Biochemist: The target is a DUF3224 domain-containing protein from Actinomycetes: MTSTTGTFTVAEFNPQPYSAQVETGLPNGYVLMRKEFSGAISGTAYTQFVFAFDEQRGGTYVAMESFTGSIDGLEGTCNIAHSATATGGDRSHELVIIVPGSGTGALAGISGTGSIVIDTDGTHHLNLDYNIAS

The starting design is an 88-residue minibinder: MKKEIKLYSFEELEKIFEKRLKRAKGEEMKKFVLAQFVNELVKNVDKISFEELEKRYKKIKNPEVRRYFKLALEIIKKSKVYDKFQKR

Folding the sequences together gives this model.
């Protein structure tokens, strides 16, 4: 089990018009993002991001990401799934998973978990704890 | 229980959008408010033409609200849903 980290920004943010068939108590949405990673995790991710939250109450998002780049110098691709419930400044019910079976290249056989931490200056960190099965 | 999709008038939508943008902390949350506002406009595709939306956004006095409204219209214009606004 190896621990690593990278920072990321959202370089593209493309809302997808969506007409909900059911109105719930929170507004929801669907966004396609491109994230750029720097650090020991470096490269690009394309993210499908669905959410139900608003600016006052918070809520929950679920995301599926396709990553291409390097993790600790290992070049390849993989999927990273993540979700969290955010209320005010708190994050709970967080899930960050490297999807087993999704790795390619030097990342073949990768699996693991992680977390997302947002610094006081707004910098987003992705932390991963991973293993590579041979 | 009967649940219906809520439809707002343009004036109601503008006020709701302004309130939500004001309450949103930081540009990241404002972008999510924008994403949800796009969906509210799409619900009104049968009620107001895209041409009328373009005329009305230009009359919005609050510069931040006007900027985000313009972005919402650009998002719609680049999407497949735009075709529904063009059918009359």
């Amino acid at each position: 089990m190896t621990s690593t980290t990278g920072t990321f920004t959202v370089a593209e943010f493309n809302p997808q018009p969506y007409s909900a068939q059911v109105e719930t108590g929170l507004p929801n949405g669907y966004v396609l993002m491109r994230k750029e990673f720097s650090g020991a995790i470096s490269g690009t991710a394309y993210t499908q991001f669905v959410f139900a939250f608003d600016e006052q109450r918070g809520g929950t998002y679920v995301a599926m990401e396709s990553f291409t780049g390097s993790i600790d110098g290992l070049e390849g691709t993989c999927n990273i799934a993540h979700s969290a419930t955010a209320t005010g400044g708190d994050r709970s019910h967080e899930l960050v998973i490297i999807v087993p079976g999704s790795g390619t290249g030097a990342l073949a056989g990768i699996s693991g978990t992680g977390s997302i931490v947002i610094d006081t200056d707004g910098t987003h960190h992705l932390n991963l704890d991973y293993n590579i099965a041979s | 229980m009967k649940k219906e999709i809520k439809l707002y008038s343009f004036e109601e939508l503008e006020k709701i959008f302004e309130k939500r943008l004001k309450r949103a902390k930081g540009e990241e949350m404002k972008k999510f408010v924008l994403a949800q506002f796009v969906n509210e406009l799409v619900k009104n595709v049968d009620k107001i033409s895209f041409e009328e939306l373009e005329k009305r956004y230009k009359k919005i006095k609050n510069p931040e609200v006007r900027r985000y409204f313009k972005l919402a219209l650009e998002i719609i214009k680049k999407s497949k849903v735009y075709d529904k606004f063009q059918k009359r």

Where do they meet?

Structural biologist: The structures and the effect of every substitution are computed predictions, not measurements. Binder helix 2 lies across the target's strands, placing Phe32 among target Phe13, Met33, Phe49, Phe51 and Phe53. Binder Arg20 and Arg23, on helix 1, form salt bridges with target Glu55. The target loop containing Pro17 and Glu23 meets the far end of helix 2 and the binder's C-terminal region. This design is our first baseline.

Biochemist: What does V42A+K43E do?

Structural biologist: Computed binding goes down. On helix 2, Ala42 rests against target Pro17, and Glu43 hydrogen-bonds to the backbone of target Ala20. But the salt bridge from Lys43 to target Glu23 is gone, as is the one from Arg20 to target Glu55. Those charge pairs may be worth more than the new contacts.

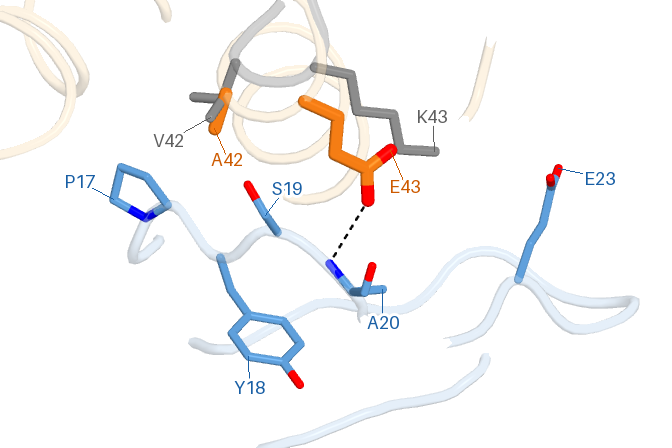
K43E and V42A near target Pro17, Ala20 and Glu23, with old side chains gray, new ones orange and target residues blue. The close-ups each come from a single predicted structure, whose polar contacts are dashed; only those that persist from model to model count as bonds in the text.

Biochemist: And R20M+R23G+K31A+V81G?

Structural biologist: That brings a large predicted loss. Met20 and Ala31 still touch target Pro27 and Phe13, respectively, but both salt bridges to target Glu55 disappear, and Gly81 hardly reaches target Pro17. Glycine may also loosen the helices.

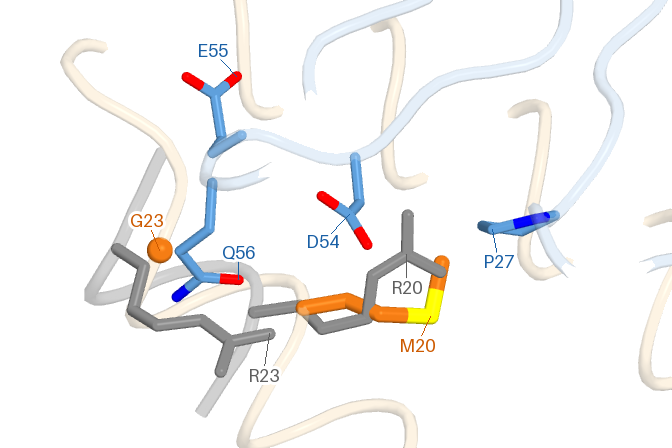
R20M and R23G beside target Pro27, Glu55 and Gln56.

Biochemist: How about A24Y+Q36M+N39L+K43R?

Structural biologist: Predicted affinity is far lower, and the mutant has no reliable placement. In the baseline, Gln36 and Asn39 on helix 2 hydrogen-bond to the target backbone at Phe53 and Tyr18. Methionine and leucine cannot replace those bonds, though any of the substitutions could be responsible.

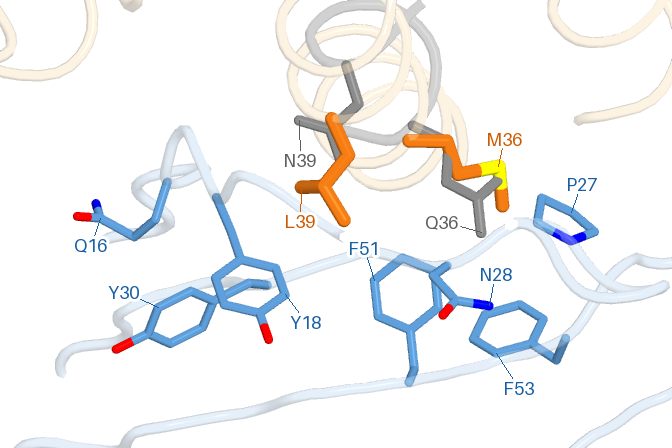
N39L and Q36M near target Tyr18, Pro27, Phe51 and Phe53.

Biochemist: What happens with R20K+K31R+V33F+A35Q?

Structural biologist: Computed binding drops sharply, leaving no trustworthy contacts to read. Binder Ala35 normally sits against target Pro15, so glutamine there, along with a bulkier residue 33, might crowd helix 2 off the strands.

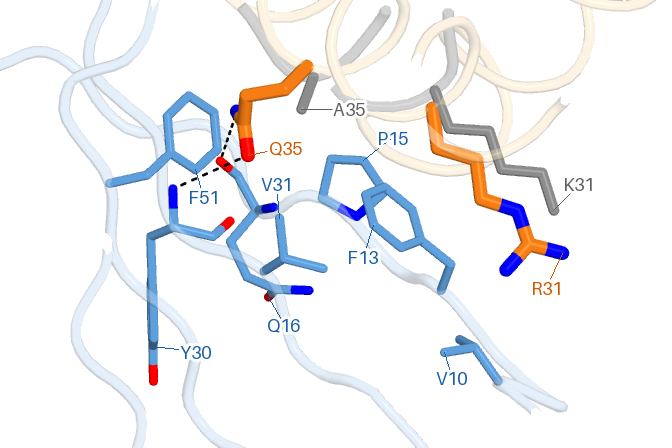
A35Q and K31R near target Phe13, Pro15 and Phe51.

Biochemist: And R20S+S79Q?

Structural biologist: It is predicted to diminish binding greatly, and the binder's position becomes uncertain. Serine cannot reproduce Arg20's salt bridge to target Glu55, while glutamine may fit poorly where the binder's loop residue Ser79 meets target Pro17.

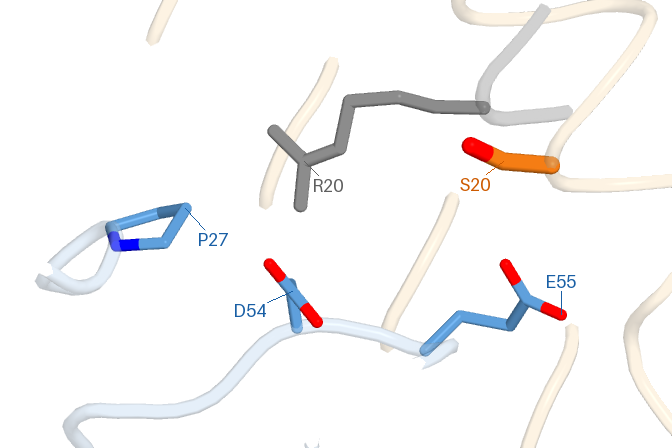
R20S beside target Pro27, Asp54 and Glu55.

Biochemist: What about K3P+I5V+R23Y+K31G?

Structural biologist: Predicted affinity is lower. Near the binder's N-terminus, Pro3 picks up target Gln21 and Val22. However, Tyr23 leans on target Gln56 without arginine's hydrogen bond or salt bridge, and Gly31 gives up most of the packing against target Phe13.

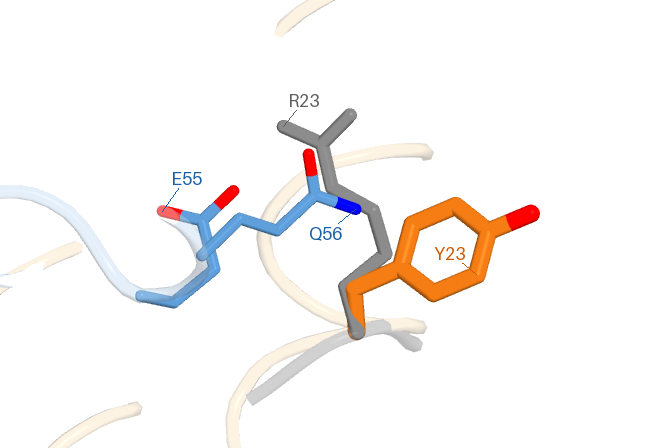
R23Y beside target Glu55 and Gln56.

Biochemist: How does R23Y+K43L fare?

Structural biologist: It gives a predicted loss. Leu43 lies against target Gln21 and Glu23, and helix 2 gains other contacts, but the salt bridges from binder positions 20, 23 and 43 all vanish. Extra packing apparently does not compensate at these acidic loops.

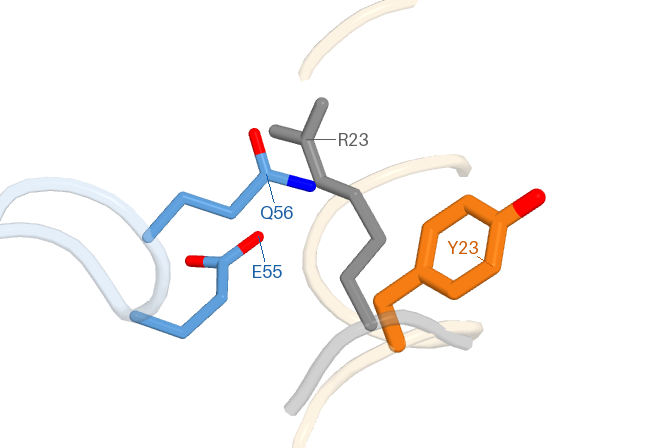
R23Y with target Glu55 and Gln56.

Biochemist: And R23A+M29F?

Structural biologist: Computed binding falls steeply, with no dependable bound structure. Alanine removes Arg23's bonds to target Glu55 and Gln56. On helix 2, flexible Met29 fits against target Phe53 and Glu55, where a rigid ring may not.

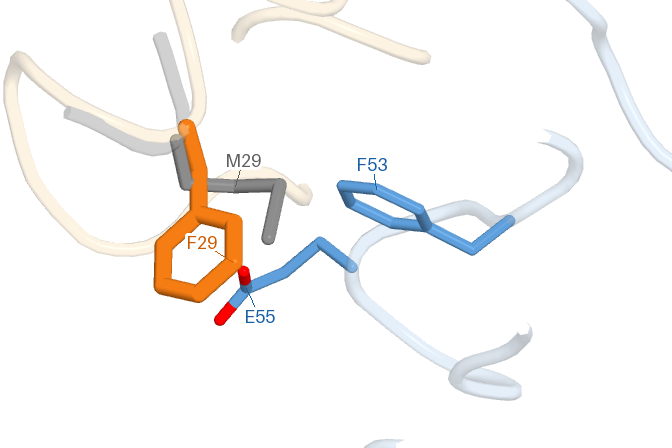
M29F beside target Phe53 and Glu55.

Biochemist: What does R20N+F32Y do?

Structural biologist: Predicted affinity is much lower, and the docking is unresolved. Asparagine lacks the charge to pair with target Glu55, and tyrosine would bring a hydroxyl into the target's hydrophobic patch. Either could be costly.

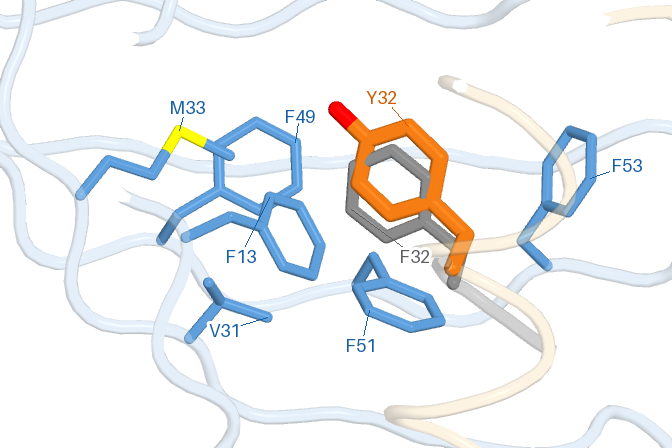
F32Y among target Phe13, Met33, Phe49, Phe51 and Phe53.

Biochemist: How about R23Y+K31Y+K43N+V81W?

Structural biologist: This mutant is predicted to diminish binding. Asn43 hydrogen-bonds to target Ser19 and the Gln21 backbone, and Trp81 covers target Pro17 and Ser19. Yet Tyr31 loses target Phe13, and the salt bridges to target Glu55 and Glu23 are lost again. The starting design remains the baseline.

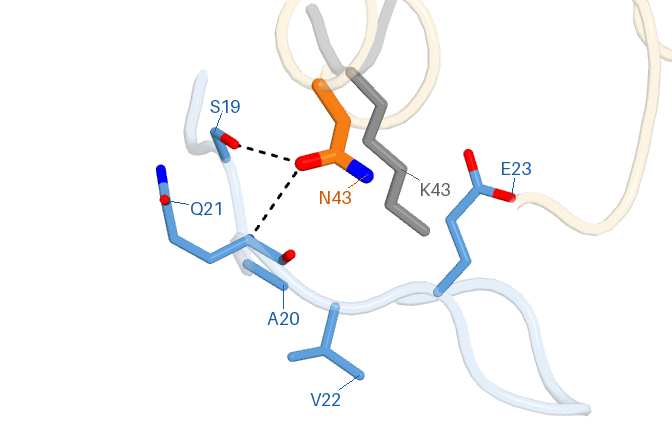
K43N near target Ser19, Gln21 and Glu23, with the old binder laid onto the new pose.

Biochemist: What happens with E4N+L34W?

Structural biologist: Computed binding goes up. Leu34 on helix 2 has no steady contact, whereas tryptophan reaches target Phe13 and Pro15. Its broad ring suits both, plausibly extending the hydrophobic interface. Asn4 only grazes target Glu23, but nearby binder Lys6 gains a backbone hydrogen bond to that residue, so either substitution may contribute. Both carry forward into the new baseline.

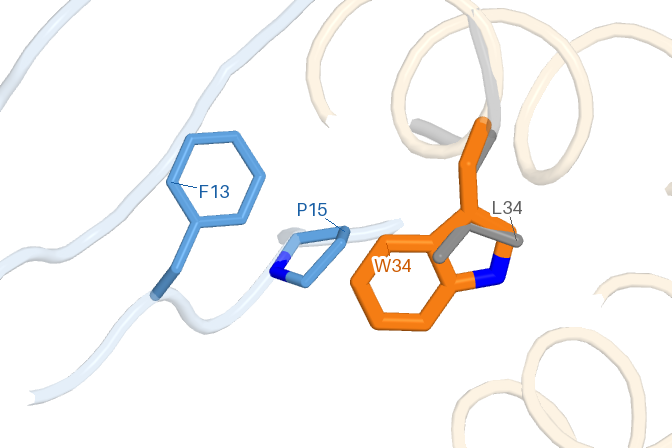
L34W beside target Phe13 and Pro15.

Biochemist: And A35P+V42T+K43E+I75F?

Structural biologist: The predicted loss is large, with no reliable arrangement of the complex. Proline may distort helix 2 where Ala35 meets target Pro15. Glu43 would face a like charge in target Glu23, and Phe75 on helix 4 may crowd target Pro15 and Pro17.

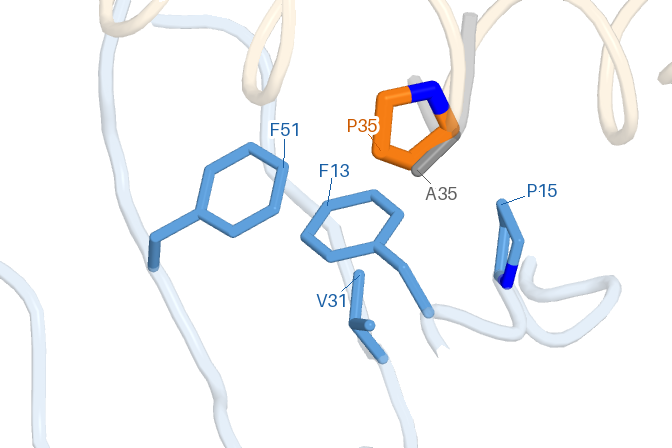
A35P near target Phe13, Pro15 and Phe51.

Biochemist: What about K6F+A24P+E28M+I75A?

Structural biologist: Computed binding goes far down. The mutant cannot be placed with confidence, so contacts do not settle why. Alanine would shrink Ile75's packing against target Pro15 and Pro17, and Pro24 might reshape the binder loop before helix 2.

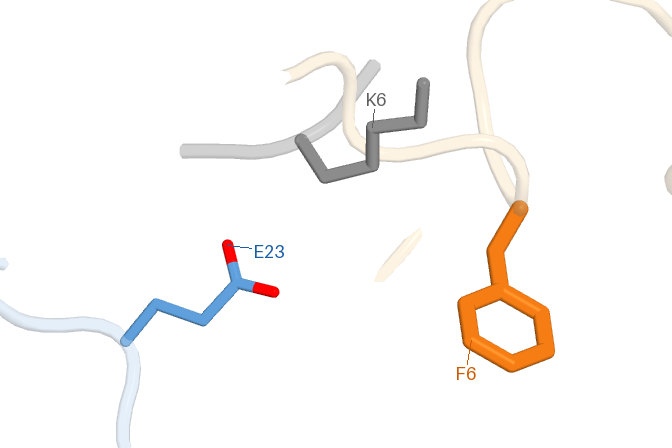
K6F near target Glu23, with the mutant laid onto the earlier design's pose.

Biochemist: How does R20W+F32N fare?

Structural biologist: Predicted affinity is far lower. Of the target patch that surrounds binder Phe32, small, polar asparagine retains only Phe51. Trp20 finds no steady partner, and binder Arg23 also loses its salt bridge to target Glu55.

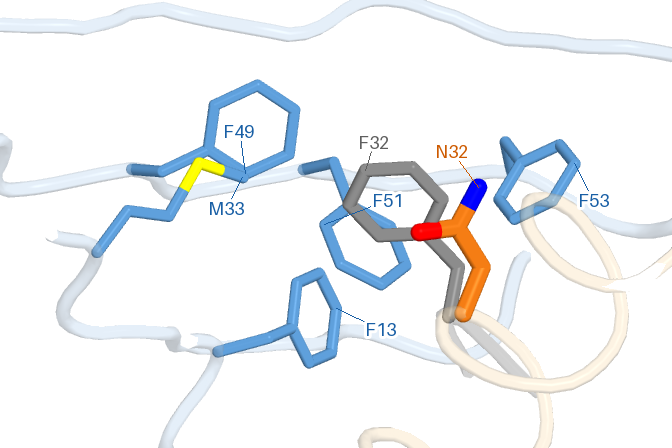
F32N among target Phe13, Met33, Phe49, Phe51 and Phe53.

Biochemist: And F32L+V38A?

Structural biologist: That is a large predicted loss. Leu32 keeps target Phe51 and Phe53 but misses Phe13, Met33 and Phe49, suggesting that size and shape matter as well as hydrophobicity. Ala38 also loses target Pro17, and Lys43 no longer pairs with target Glu23.

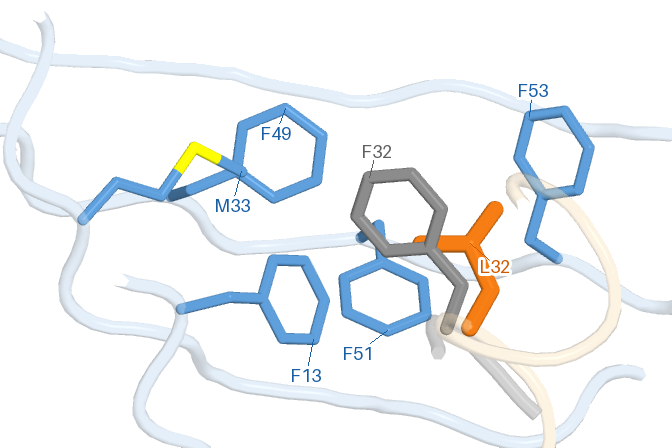
F32L among target Phe13, Met33, Phe49, Phe51 and Phe53.

Biochemist: What does A24L+K31E+F32Y+K43R do?

Structural biologist: It is predicted to diminish binding severely. Tyr32 keeps most of the hydrophobic patch but loses target Phe53, and its hydroxyl may be costly to bury. Arg43, although positive, does not preserve the salt bridge to target Glu23. Glu31 still touches target Phe13, and Leu24 meets target Glu55 as binder Met29 leaves it.

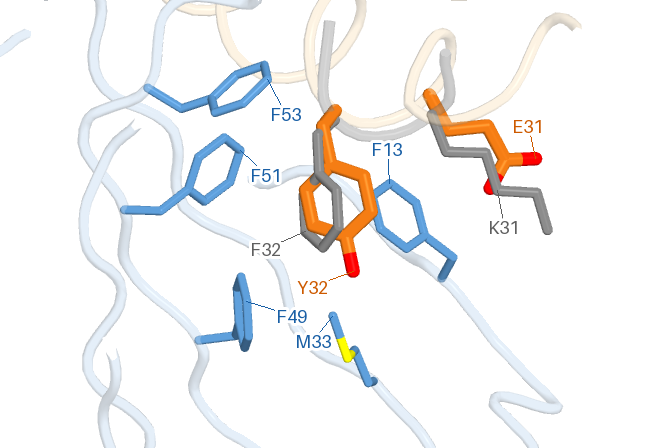
F32Y and K31E near target Phe13, Met33, Phe49, Phe51 and Phe53.

Biochemist: How about K3R+Q36I+N39S+E40R?

Structural biologist: Predicted affinity is higher. Ile36 gives up glutamine's hydrogen bonds but keeps nonpolar contact with target Pro27 and Phe51. Ser39 retains the bond to the target's Tyr18 backbone and adds bonds to Ser19 and Asn28, perhaps because a shorter side chain lets helix 2 nestle closer. Arg40 forms a salt bridge with target Glu23, where Glu40 has no steady contact, and Arg3 stays unengaged. No substitution is isolated, and all four carry forward.

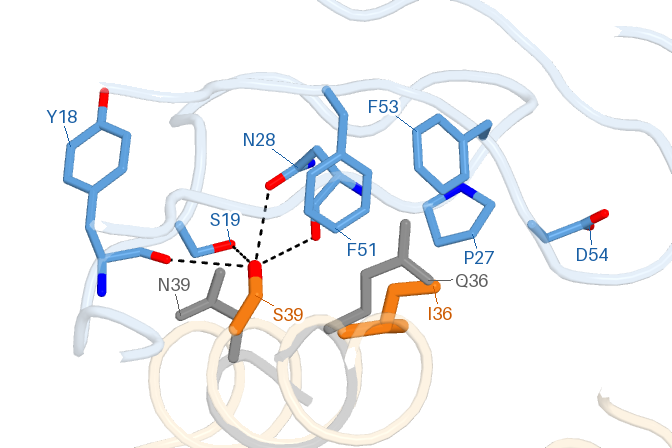
Q36I and N39S near target Tyr18, Ser19, Pro27, Asn28 and Phe51.

Biochemist: Which design is best overall?

Structural biologist: The one carrying K3R+E4N+L34W+Q36I+N39S+E40R, with a confidently modelled interface and far higher predicted affinity than the start: MKRNIKLYSFEELEKIFEKRLKRAKGEEMKKFVWAIFVSRLVKNVDKISFEELEKRYKKIKNPEVRRYFKLALEIIKKSKVYDKFQKR

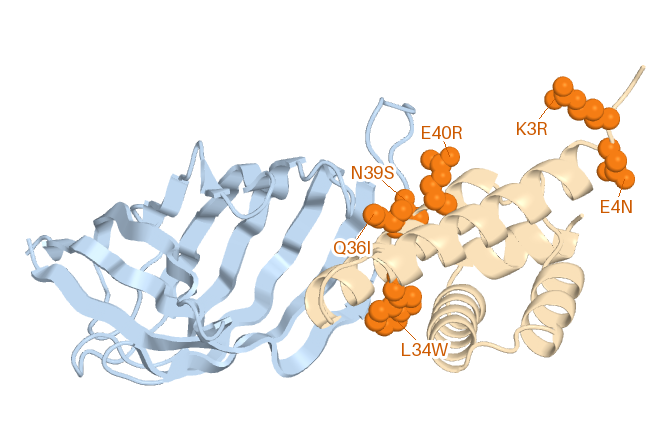
The final complex, with the target pale blue, the binder pale orange and side chains that differ from the start as orange spheres.

Biochemist: So what does this target want from a binder?

Structural biologist: Every mutant combines substitutions, so individual roles are inferred. The predictions favor a hydrophobic face on helix 2: phenylalanine at 32 in the aromatic patch, tryptophan at 34 over target Phe13 and Pro15, a small alanine at 35, and isoleucine at 36 against target Pro27 and Phe51. Binder Val38 and Ile75 add packing against the target's prolines.

Around that face, they favor arginines at 20 and 23 for target Glu55, a small hydrogen-bonding serine at 39, and a positive partner for target Glu23. Arg40 ends up in that role, while Lys43 bonds to the target backbone at Ala20 and Gln21. They disfavor mutants that shrink Phe32 or add polarity there, put proline or a longer side chain at binder position 35, or trade the flanking salt bridges for extra packing.